Sequence changes in a nanobody against prophage Lp2 protein 24

The target is prophage Lp2 protein 24: MEKVTLGLTVLKPLTLNKYIEAERKNKFIAAKLKKQGTLYARSIFLQAMVDGVAFNWPCKLKFDWYLPDKRIDPDNWAFTQKFIFDGMQKAITHRRPFLDNDNFKNINGFDHDFYIDKAEPRVEIYEIEART

The starting nanobody, numbered sequentially along its chain, is: QWQLVESGGGLVQAGGSLRLSCTASGFTFRISAMGWYRQTAGNEREWVAFILANGTTLYADSVKGRFTISRDNAKNTVYLQMNSLKPEDTAVYYCAALVQIYRGGYVIYREYWGQGTPVTVSS

Structure prediction before any mutation:
Amino acid sequence: MEKVTLGLTVLKPLTLNKYIEAERKNKFIAAKLKKQGTLYARSIFLQAMVDGVAFNWPCKLKFDWYLPDKRIDPDNWAFTQKFIFDGMQKAITHRRPFLDNDNFKNINGFDHDFYIDKAEPRVEIYEIEART
Amino acid sequence: QWQLVESGGGLVQAGGSLRLSCTASGFTFRISAMGWYRQTAGNEREWVAFILANGTTLYADSVKGRFTISRDNAKNTVYLQMNSLKPEDTAVYYCAALVQIYRGGYVIYREYWGQGTPVTVSS
């Protein structure tokens, strides 16, 4: 079993309320943040693919969030999975993406758990079930 | 222990160039993805560029075409060549490594950061 880990620095401004506020203020700033988050996630999954990591689609995904503090609510952090999935789809090697499409055909469910880790803020992502 | 040491920052006029270096130790550099982030005062840290172990490069739109990331595996060093610098490129630049950690038969990835090197671009 392989886990793919993302740091939270680039995802923090994409948490739900921060993202909504950025869009209301300036749509170009929000678009920049979205691109940065998507490109960051893409780079992580590209490196995982170079290392031979693949999920067995269709599957259920587990997200273990290690948050730096409690200032941002769990559901706001979980919203950033949208940009993580965009990154998975854009991570392409040899004409194959890490995730072909973030639809019901490929993803059968998500579980999210939340912990505090001030030293190493991160989210760890892995498959927990394969479904046909 | 692993270390990331940045150098090459400084003061430069707009339109000028700087080359940042980051030397790594304590992990297997040639199989690790390396990158650069930057942070301005009062703002969140921003992703700038990434270079994968296989040499594939990725850039933020704000620096694409002006910045070039490269690596020298023999020297355990990643570089950021910054050309056509603008005042908005003023920031502290941090080196980062995506390091594989083997625990309990699993491979996990952890991102580590250097201490940063300041860059100031005057108008």
């Amino acid at each position: 079993m392989e886990k793919v880990t993302l740091g939270l620095t680039v995802l923090k401004p994409l948490t739900l309320n921060k993202y909504i506020e950025a869009e209301r203020k300036n749509k170009f700033i929000a678009a920049k943040l979205k691109k940065q988050g998507t490109l960051y996630a893409r780079s992580i999954f590209l490196q995982a693919m170079v290392d031979g990591v693949a999920f067995n689609w269709p599957c259920k995904l587990k997200f273990d969030w290690y948050l730096p503090d409690k200032r941002i609510d769990p559901d706001n952090w979980a919203f950033t999975q949208k940009f993580i999935f965009d990154g998975m789809q854009k991570a392409i090697t040899h004409r194959r993406p890490f995730l072909d499409n973030d639809n019901f055909k490929n993803i059968n469910g998500f579980d999210h758990d939340f912990y505090i880790d001030k030293a190493e803020p991160r989210v760890e992502i892995y498959e927990i079930e394969a479904r046909t | 222990q692993w270390q990331l040491v940045e150098s090459g920052g400084g003061l430069v006029q707009a339109g000028g160039s700087l080359r940042l270096s980051c030397t790594a130790s304590g992990f297997t550099f040639r199989i690790s993805a390396m990158g650069w982030y930057r942070q301005t005062a009062g703002n969140e840290r921003e992703w700038v560029a990434f270079i994968l172990a296989n040499g594939t490069t990725l850039y933020a739109d704000s620096v694409k075409g002006r910045f070039t990331i490269s690596r020298d595996n023999a020297k355990n060093t990643v570089y950021l060549q910054m050309n056509s610098l603008k005042p908005e490129d003023t920031a502290v630049y941090y080196c980062a490594a995506l390091v594989q950690i083997y625990r309990g038969g699993y491979v996990i990835y952890r991102e580590y950061w250097g201490q940063g090197t300041p860059v100031t671009v005057s108008s």

All structures and binding outcomes here are predictions, with no experimental measurements behind them.

The first round models phenylalanine in place of Leu52 and serine in place of Arg110, and the pair appears to impair binding severely. In the parent sequence, the best design so far, Leu52 of CDR2 rests against target Leu46 and Gln47, while Arg110 of CDR3 forms a salt bridge with target Glu120. The variant yields no reliable complex, so its contacts are unknown, and neither change can be blamed alone.

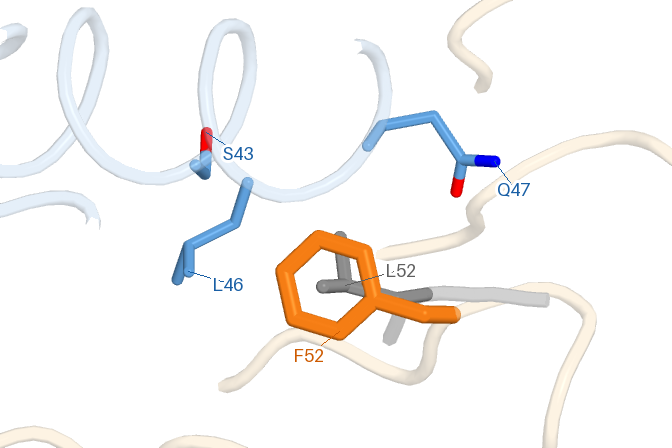
Phenylalanine in place of Leu52, with the old side chain gray, the new one orange, and target Ser43, Leu46 and Gln47 blue. Dashes in these pictures mark polar contacts in a single prediction; the text follows the consensus of the predictions, so the two can differ.

Round two, with threonine in place of Phe50 and asparagine in place of Leu52, is a large predicted regression. The original CDR2 side chains cover Ser43, Leu46 and Gln47 on a target helix, and the variant cannot be placed with confidence. Making both polar plausibly removes the hydrophobic cover that this helix favors.

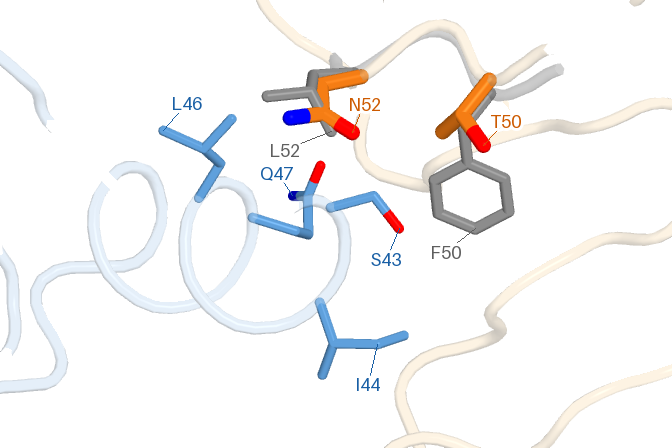
Threonine in place of Phe50 and asparagine in place of Leu52, with target Ser43, Ile44, Leu46 and Gln47.

Once serine is put in place of Val107, the predicted interaction stays about the same. The CDR3 valine only grazes target Lys3, whereas serine hydrogen-bonds to its backbone. Binder Gln100 meanwhile loses its hydrogen bond to target Asp51, perhaps offsetting the gain. The parent sequence stands.

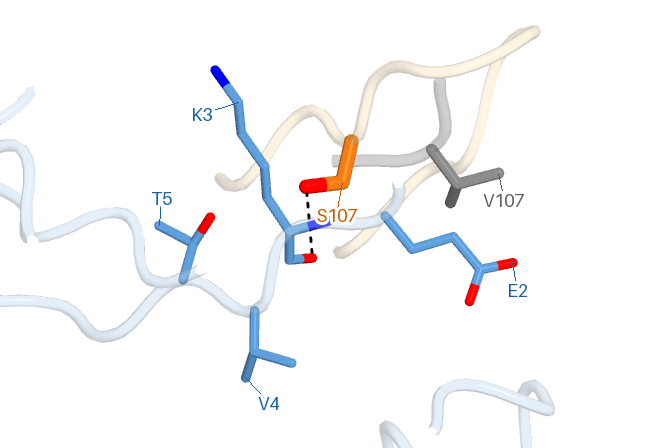
Serine in place of Val107, with target Glu2, Lys3, Val4 and Thr5.

In the variant with threonine in place of Ala33, predicted recognition of the target is far poorer. This CDR1 alanine sits against target Gln47, and no dependable binding arrangement emerges with threonine. A branched side chain may be too bulky here.

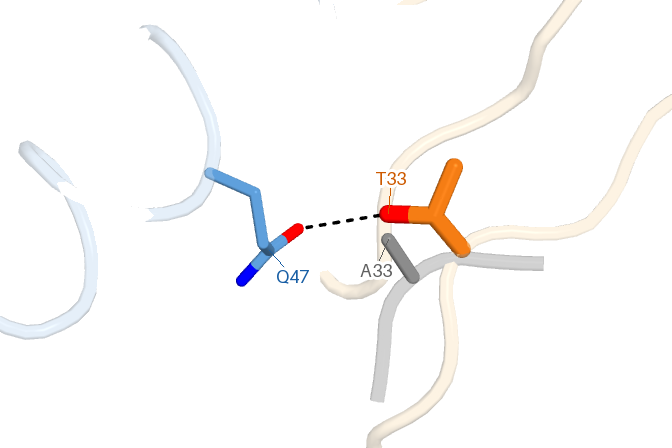
Threonine in place of Ala33, with target Gln47.

Arginine in place of Gln100 is predicted to be highly beneficial for binding. The CDR3 glutamine hydrogen-bonds to target Asp51, while arginine lies against that residue, and binder Glu111 loses its packing with target Tyr40. A long, positive side chain probably suits the acidic patch formed by target Asp51 and Glu2. This variant becomes the parent sequence.

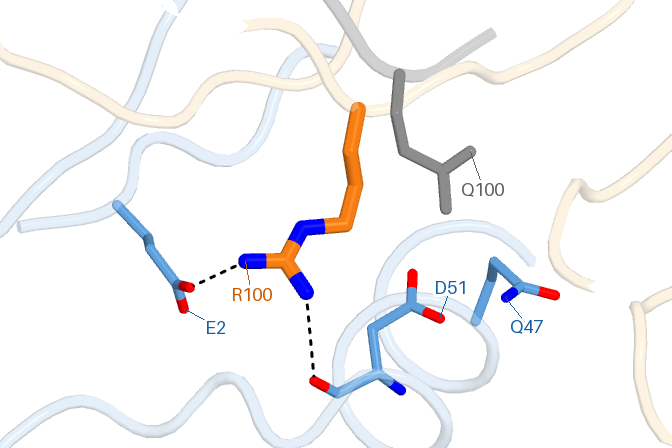
Arginine in place of Gln100, with target Glu2, Gln47 and Asp51.

With aspartate in place of Ile108, modeled engagement of the target wanes. The CDR3 isoleucine leans on target Lys3. Aspartate instead hydrogen-bonds to target Thr5 but brings its negative charge near target Glu124. Repulsion and lost packing may, in this setting, outweigh both that bond and a new salt bridge from binder Arg100 to target Asp51.

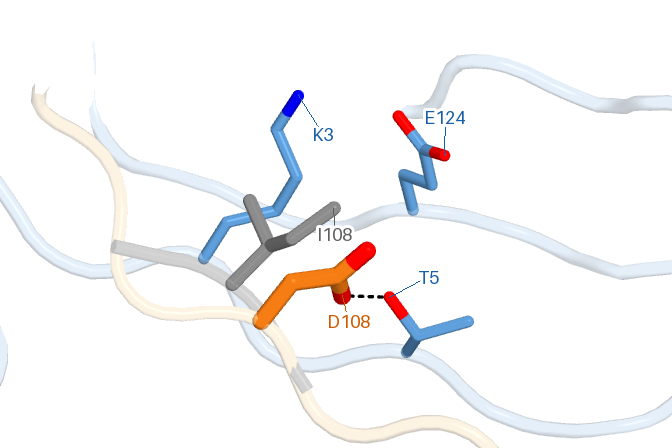
Aspartate in place of Ile108, with target Lys3, Thr5 and Glu124.

The next round models glutamate in place of Tyr106, which appears to leave binding essentially unaffected. The CDR3 tyrosine contacts target Met1 and Lys3, while glutamate keeps the first contact and forms a salt bridge with the lysine. Charge pairing seems an even trade for ring packing, and the change is not kept.

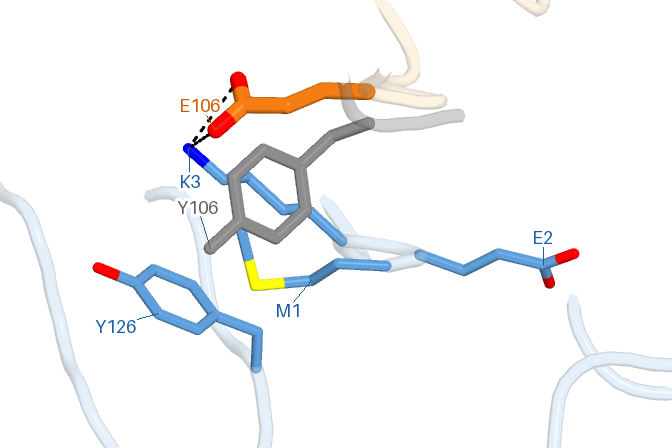
Glutamate in place of Tyr106, with target Met1, Glu2, Lys3 and Tyr126.

Threonine in place of Ala33, together with phenylalanine in place of Leu58, is a steep predicted step down from the parent sequence. Ala33 normally meets target Gln47, and Leu58 of CDR2 meets target Ser43, but the variant gives no trustworthy complex. Threonine alone had the same effect earlier, so little can be inferred about the phenylalanine.

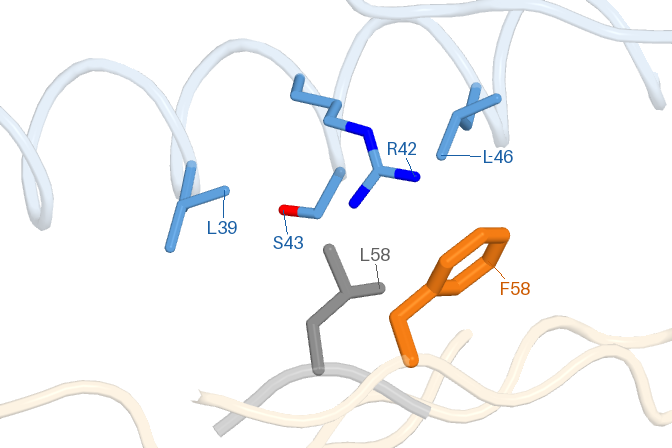
Phenylalanine in place of Leu58, with target Leu39, Arg42, Ser43 and Leu46.

Once serine stands in place of Ala53, the predicted interaction is strengthened. This CDR2 position retains its backbone hydrogen bond to target Gln47, and the new hydroxyl adds a second bond to the same residue. The likely benefit is an extra polar contact for very little bulk. Ser53 joins Arg100 in the parent sequence.

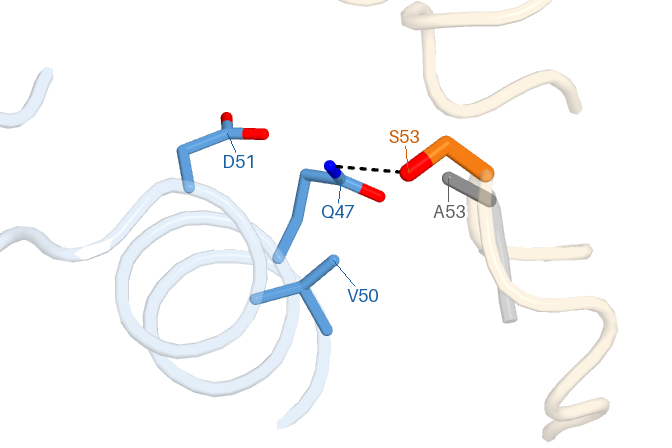
Serine in place of Ala53, with target Gln47, Val50 and Asp51.

In the variant with histidine in place of Ala33, computed recognition is much poorer. Histidine still touches target Gln47 and even hydrogen-bonds to target Ser43, but the framework contacts rearrange. Some are gained, while binder Glu44 loses its salt bridge to target Lys12 and binder Trp47 leaves target Tyr40. As with threonine, a larger residue seems to disturb how the nanobody sits.

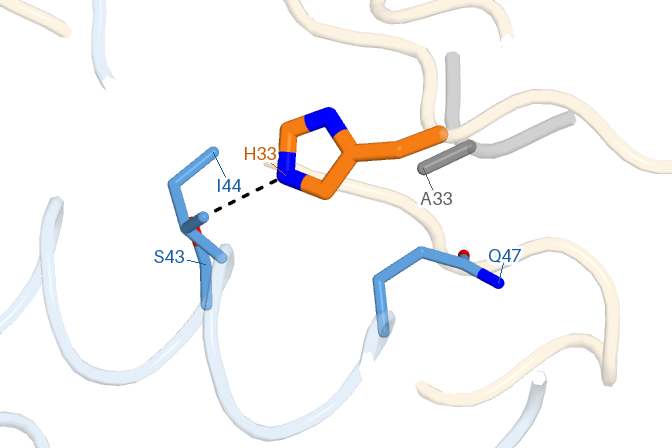
Histidine in place of Ala33, with target Ser43, Ile44 and Gln47.

Asparagine in place of Arg100 is expected to be detrimental to binding. In the current parent sequence, arginine forms a salt bridge with target Glu2 and lies along target Asp51, whereas asparagine hardly reaches Asp51 and makes no such bridge. Both neutral amides tried here trail arginine, which suggests that charge and reach matter.

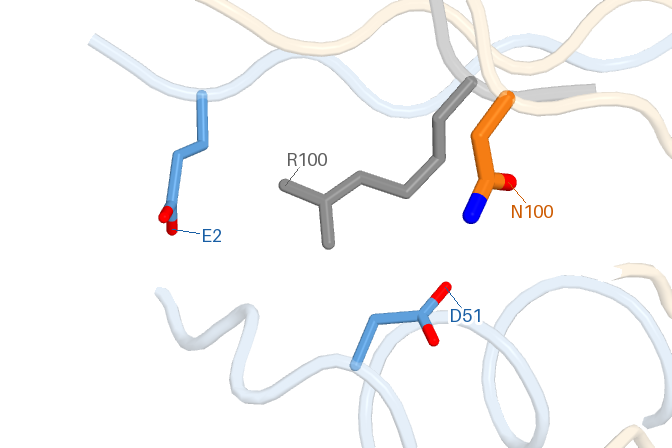
Asparagine in place of Arg100, with target Glu2 and Asp51.

With leucine in place of Tyr106 and phenylalanine in place of Tyr109, predicted engagement weakens. Leucine holds on to target Lys3 but gives up Met1. Phenylalanine, also in CDR3, keeps the backbone hydrogen bond to target Thr5 and the packing against target Asp51 and Val53, but loses the hydrogen bond to Asp51 and the contact with target Ala48. Either change could be responsible.

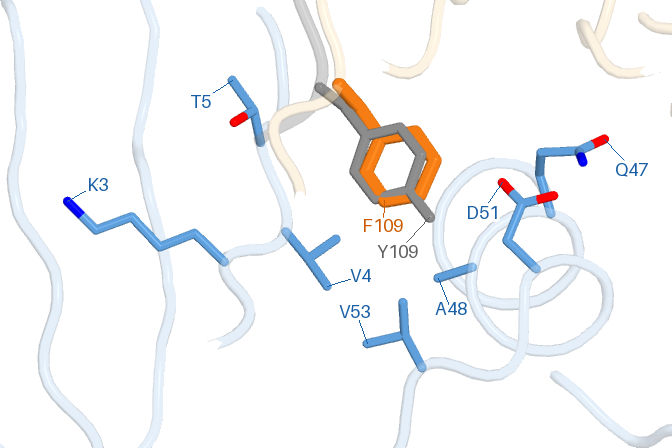
Phenylalanine in place of Tyr109, with target Lys3, Val4, Thr5, Gln47, Ala48, Asp51 and Val53.

Modeled next is valine in place of Tyr109, and it appears to impair binding. Only the backbone bond to target Thr5 survives at this position, and the contacts with target Ala48, Asp51 and Val53 disappear. Valine presumably cannot span the surface that tyrosine covers with its ring and hydroxyl.

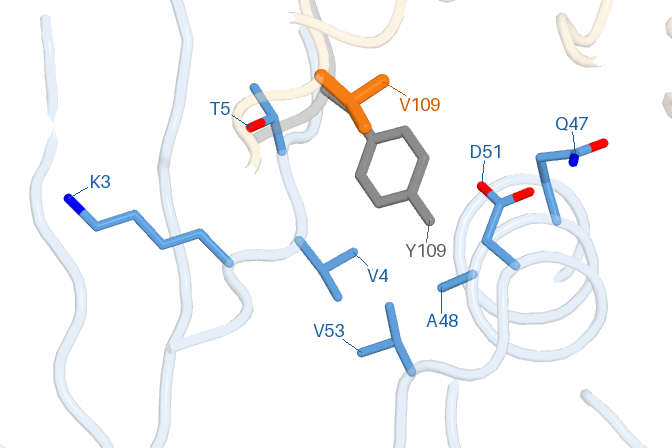
Valine in place of Tyr109, with target Lys3, Val4, Thr5, Gln47, Ala48, Asp51 and Val53.

Leucine in place of Phe50 is a predicted regression from the parent sequence. The ring nestles against target Tyr40, Ser43 and Ile44, whereas leucine merely brushes target Leu46. Framework contacts with target Lys12 and Tyr40 are also lost. Hydrophobicity alone seems insufficient without the broad aromatic face.

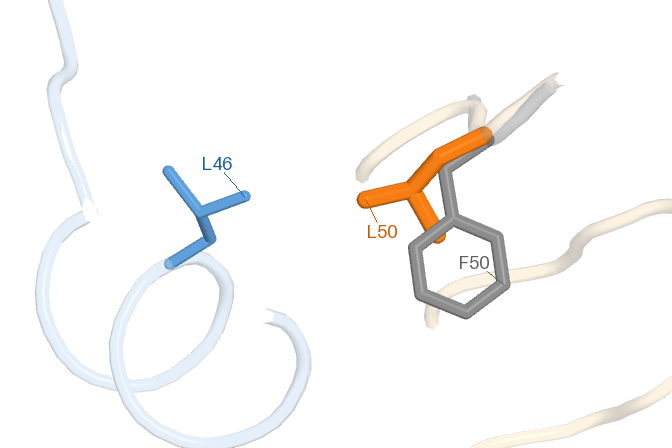
Leucine in place of Phe50, with the old binder overlaid on the new pose beside target Leu46.

Once serine is put in place of Val107 and aspartate in place of Ile108, the computed interaction is stronger. Ser107 gives up valine's packing against target Glu2 but preserves the backbone hydrogen bonds with target Met1 and Lys3. Asp108 retains isoleucine's contact with target Lys3 and bonds to both the backbone and side chain of target Thr5, although target Glu124 is again close. Binder Gly105 and Arg100 gain hydrogen bonds to the backbones of target Met1 and Asp51, respectively.

Neither change helped alone in earlier parent sequences. Together they may let the loop settle more closely along the target's N-terminal segment, though the presence of Ser53 could also matter. Both are carried forward.

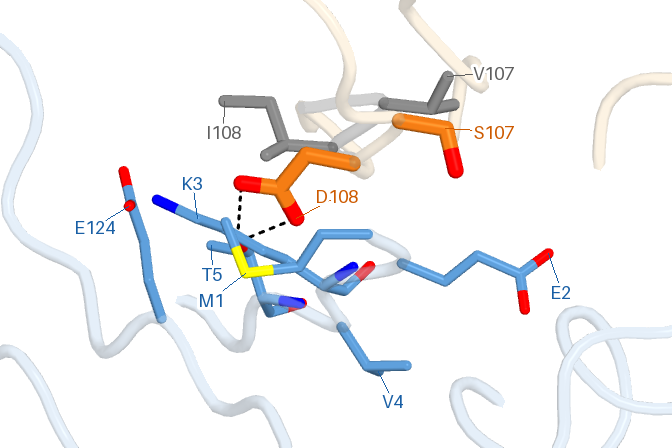
Serine in place of Val107 and aspartate in place of Ile108, with target Met1, Glu2, Lys3, Val4, Thr5 and Glu124.

With leucine in place of Phe50 in this new parent sequence, predicted recognition is far poorer. Both side chains touch target Ser43, so the local contacts do not explain the size of the drop. Elsewhere, binder Glu44 loses its salt bridge to target Lys12, and binder Leu58 and Asp61 lose packing against target Ser43 and Lys35. The ring may help position the wider binding face.

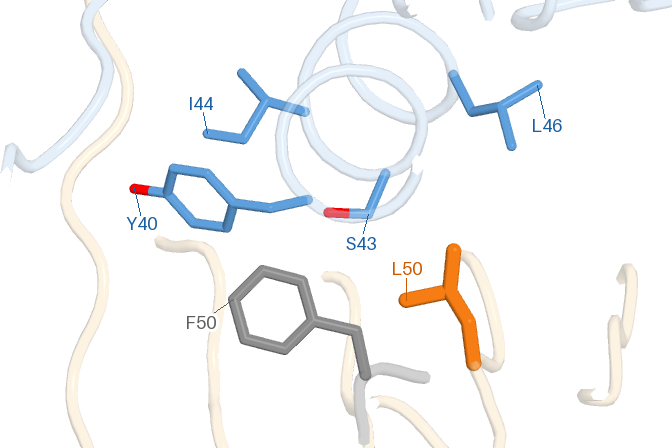
Leucine in place of Phe50, with target Tyr40, Ser43, Ile44 and Leu46.

The best design overall carries Ser53, Arg100, Ser107 and Asp108, and is predicted to bind far better than the start, with a confidently modeled interface: QWQLVESGGGLVQAGGSLRLSCTASGFTFRISAMGWYRQTAGNEREWVAFILSNGTTLYADSVKGRFTISRDNAKNTVYLQMNSLKPEDTAVYYCAALVRIYRGGYSDYREYWGQGTPVTVSS

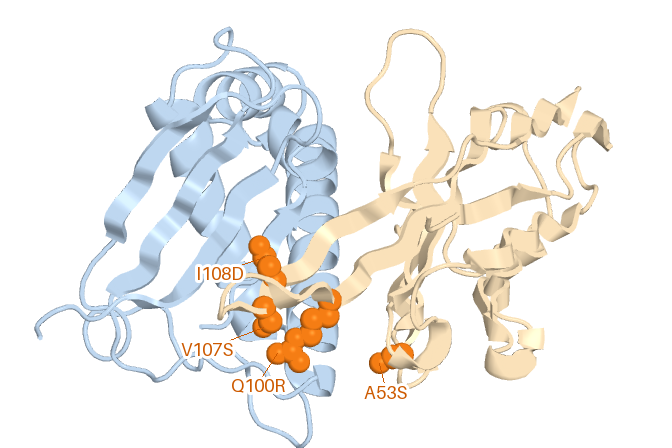
The whole final complex, with the target pale blue, the binder pale orange, and side chains that differ from the start as orange spheres.

The predictions favor a binder that holds both the target helix around Gln47 and the target's N-terminal segment. Against the helix, they favor a small alanine at binder position 33, an aromatic phenylalanine at 50 and a hydrogen-bonding serine at 53. Binder Leu52 and Leu58 add hydrophobic packing, though neither was varied alone, and framework residues Glu44, Trp47 and Asp61 extend the interface to target Lys12, Tyr40 and Lys35.

In CDR3, they favor a long, positive arginine at 100 beside target Glu2 and Asp51, a tyrosine at 109, and serine and aspartate together at 107 and 108, while position 106 tolerates glutamate. They argue against extra bulk at 33, removing the ring at 50 or 109, neutral amides at 100, and aspartate at 108 on its own.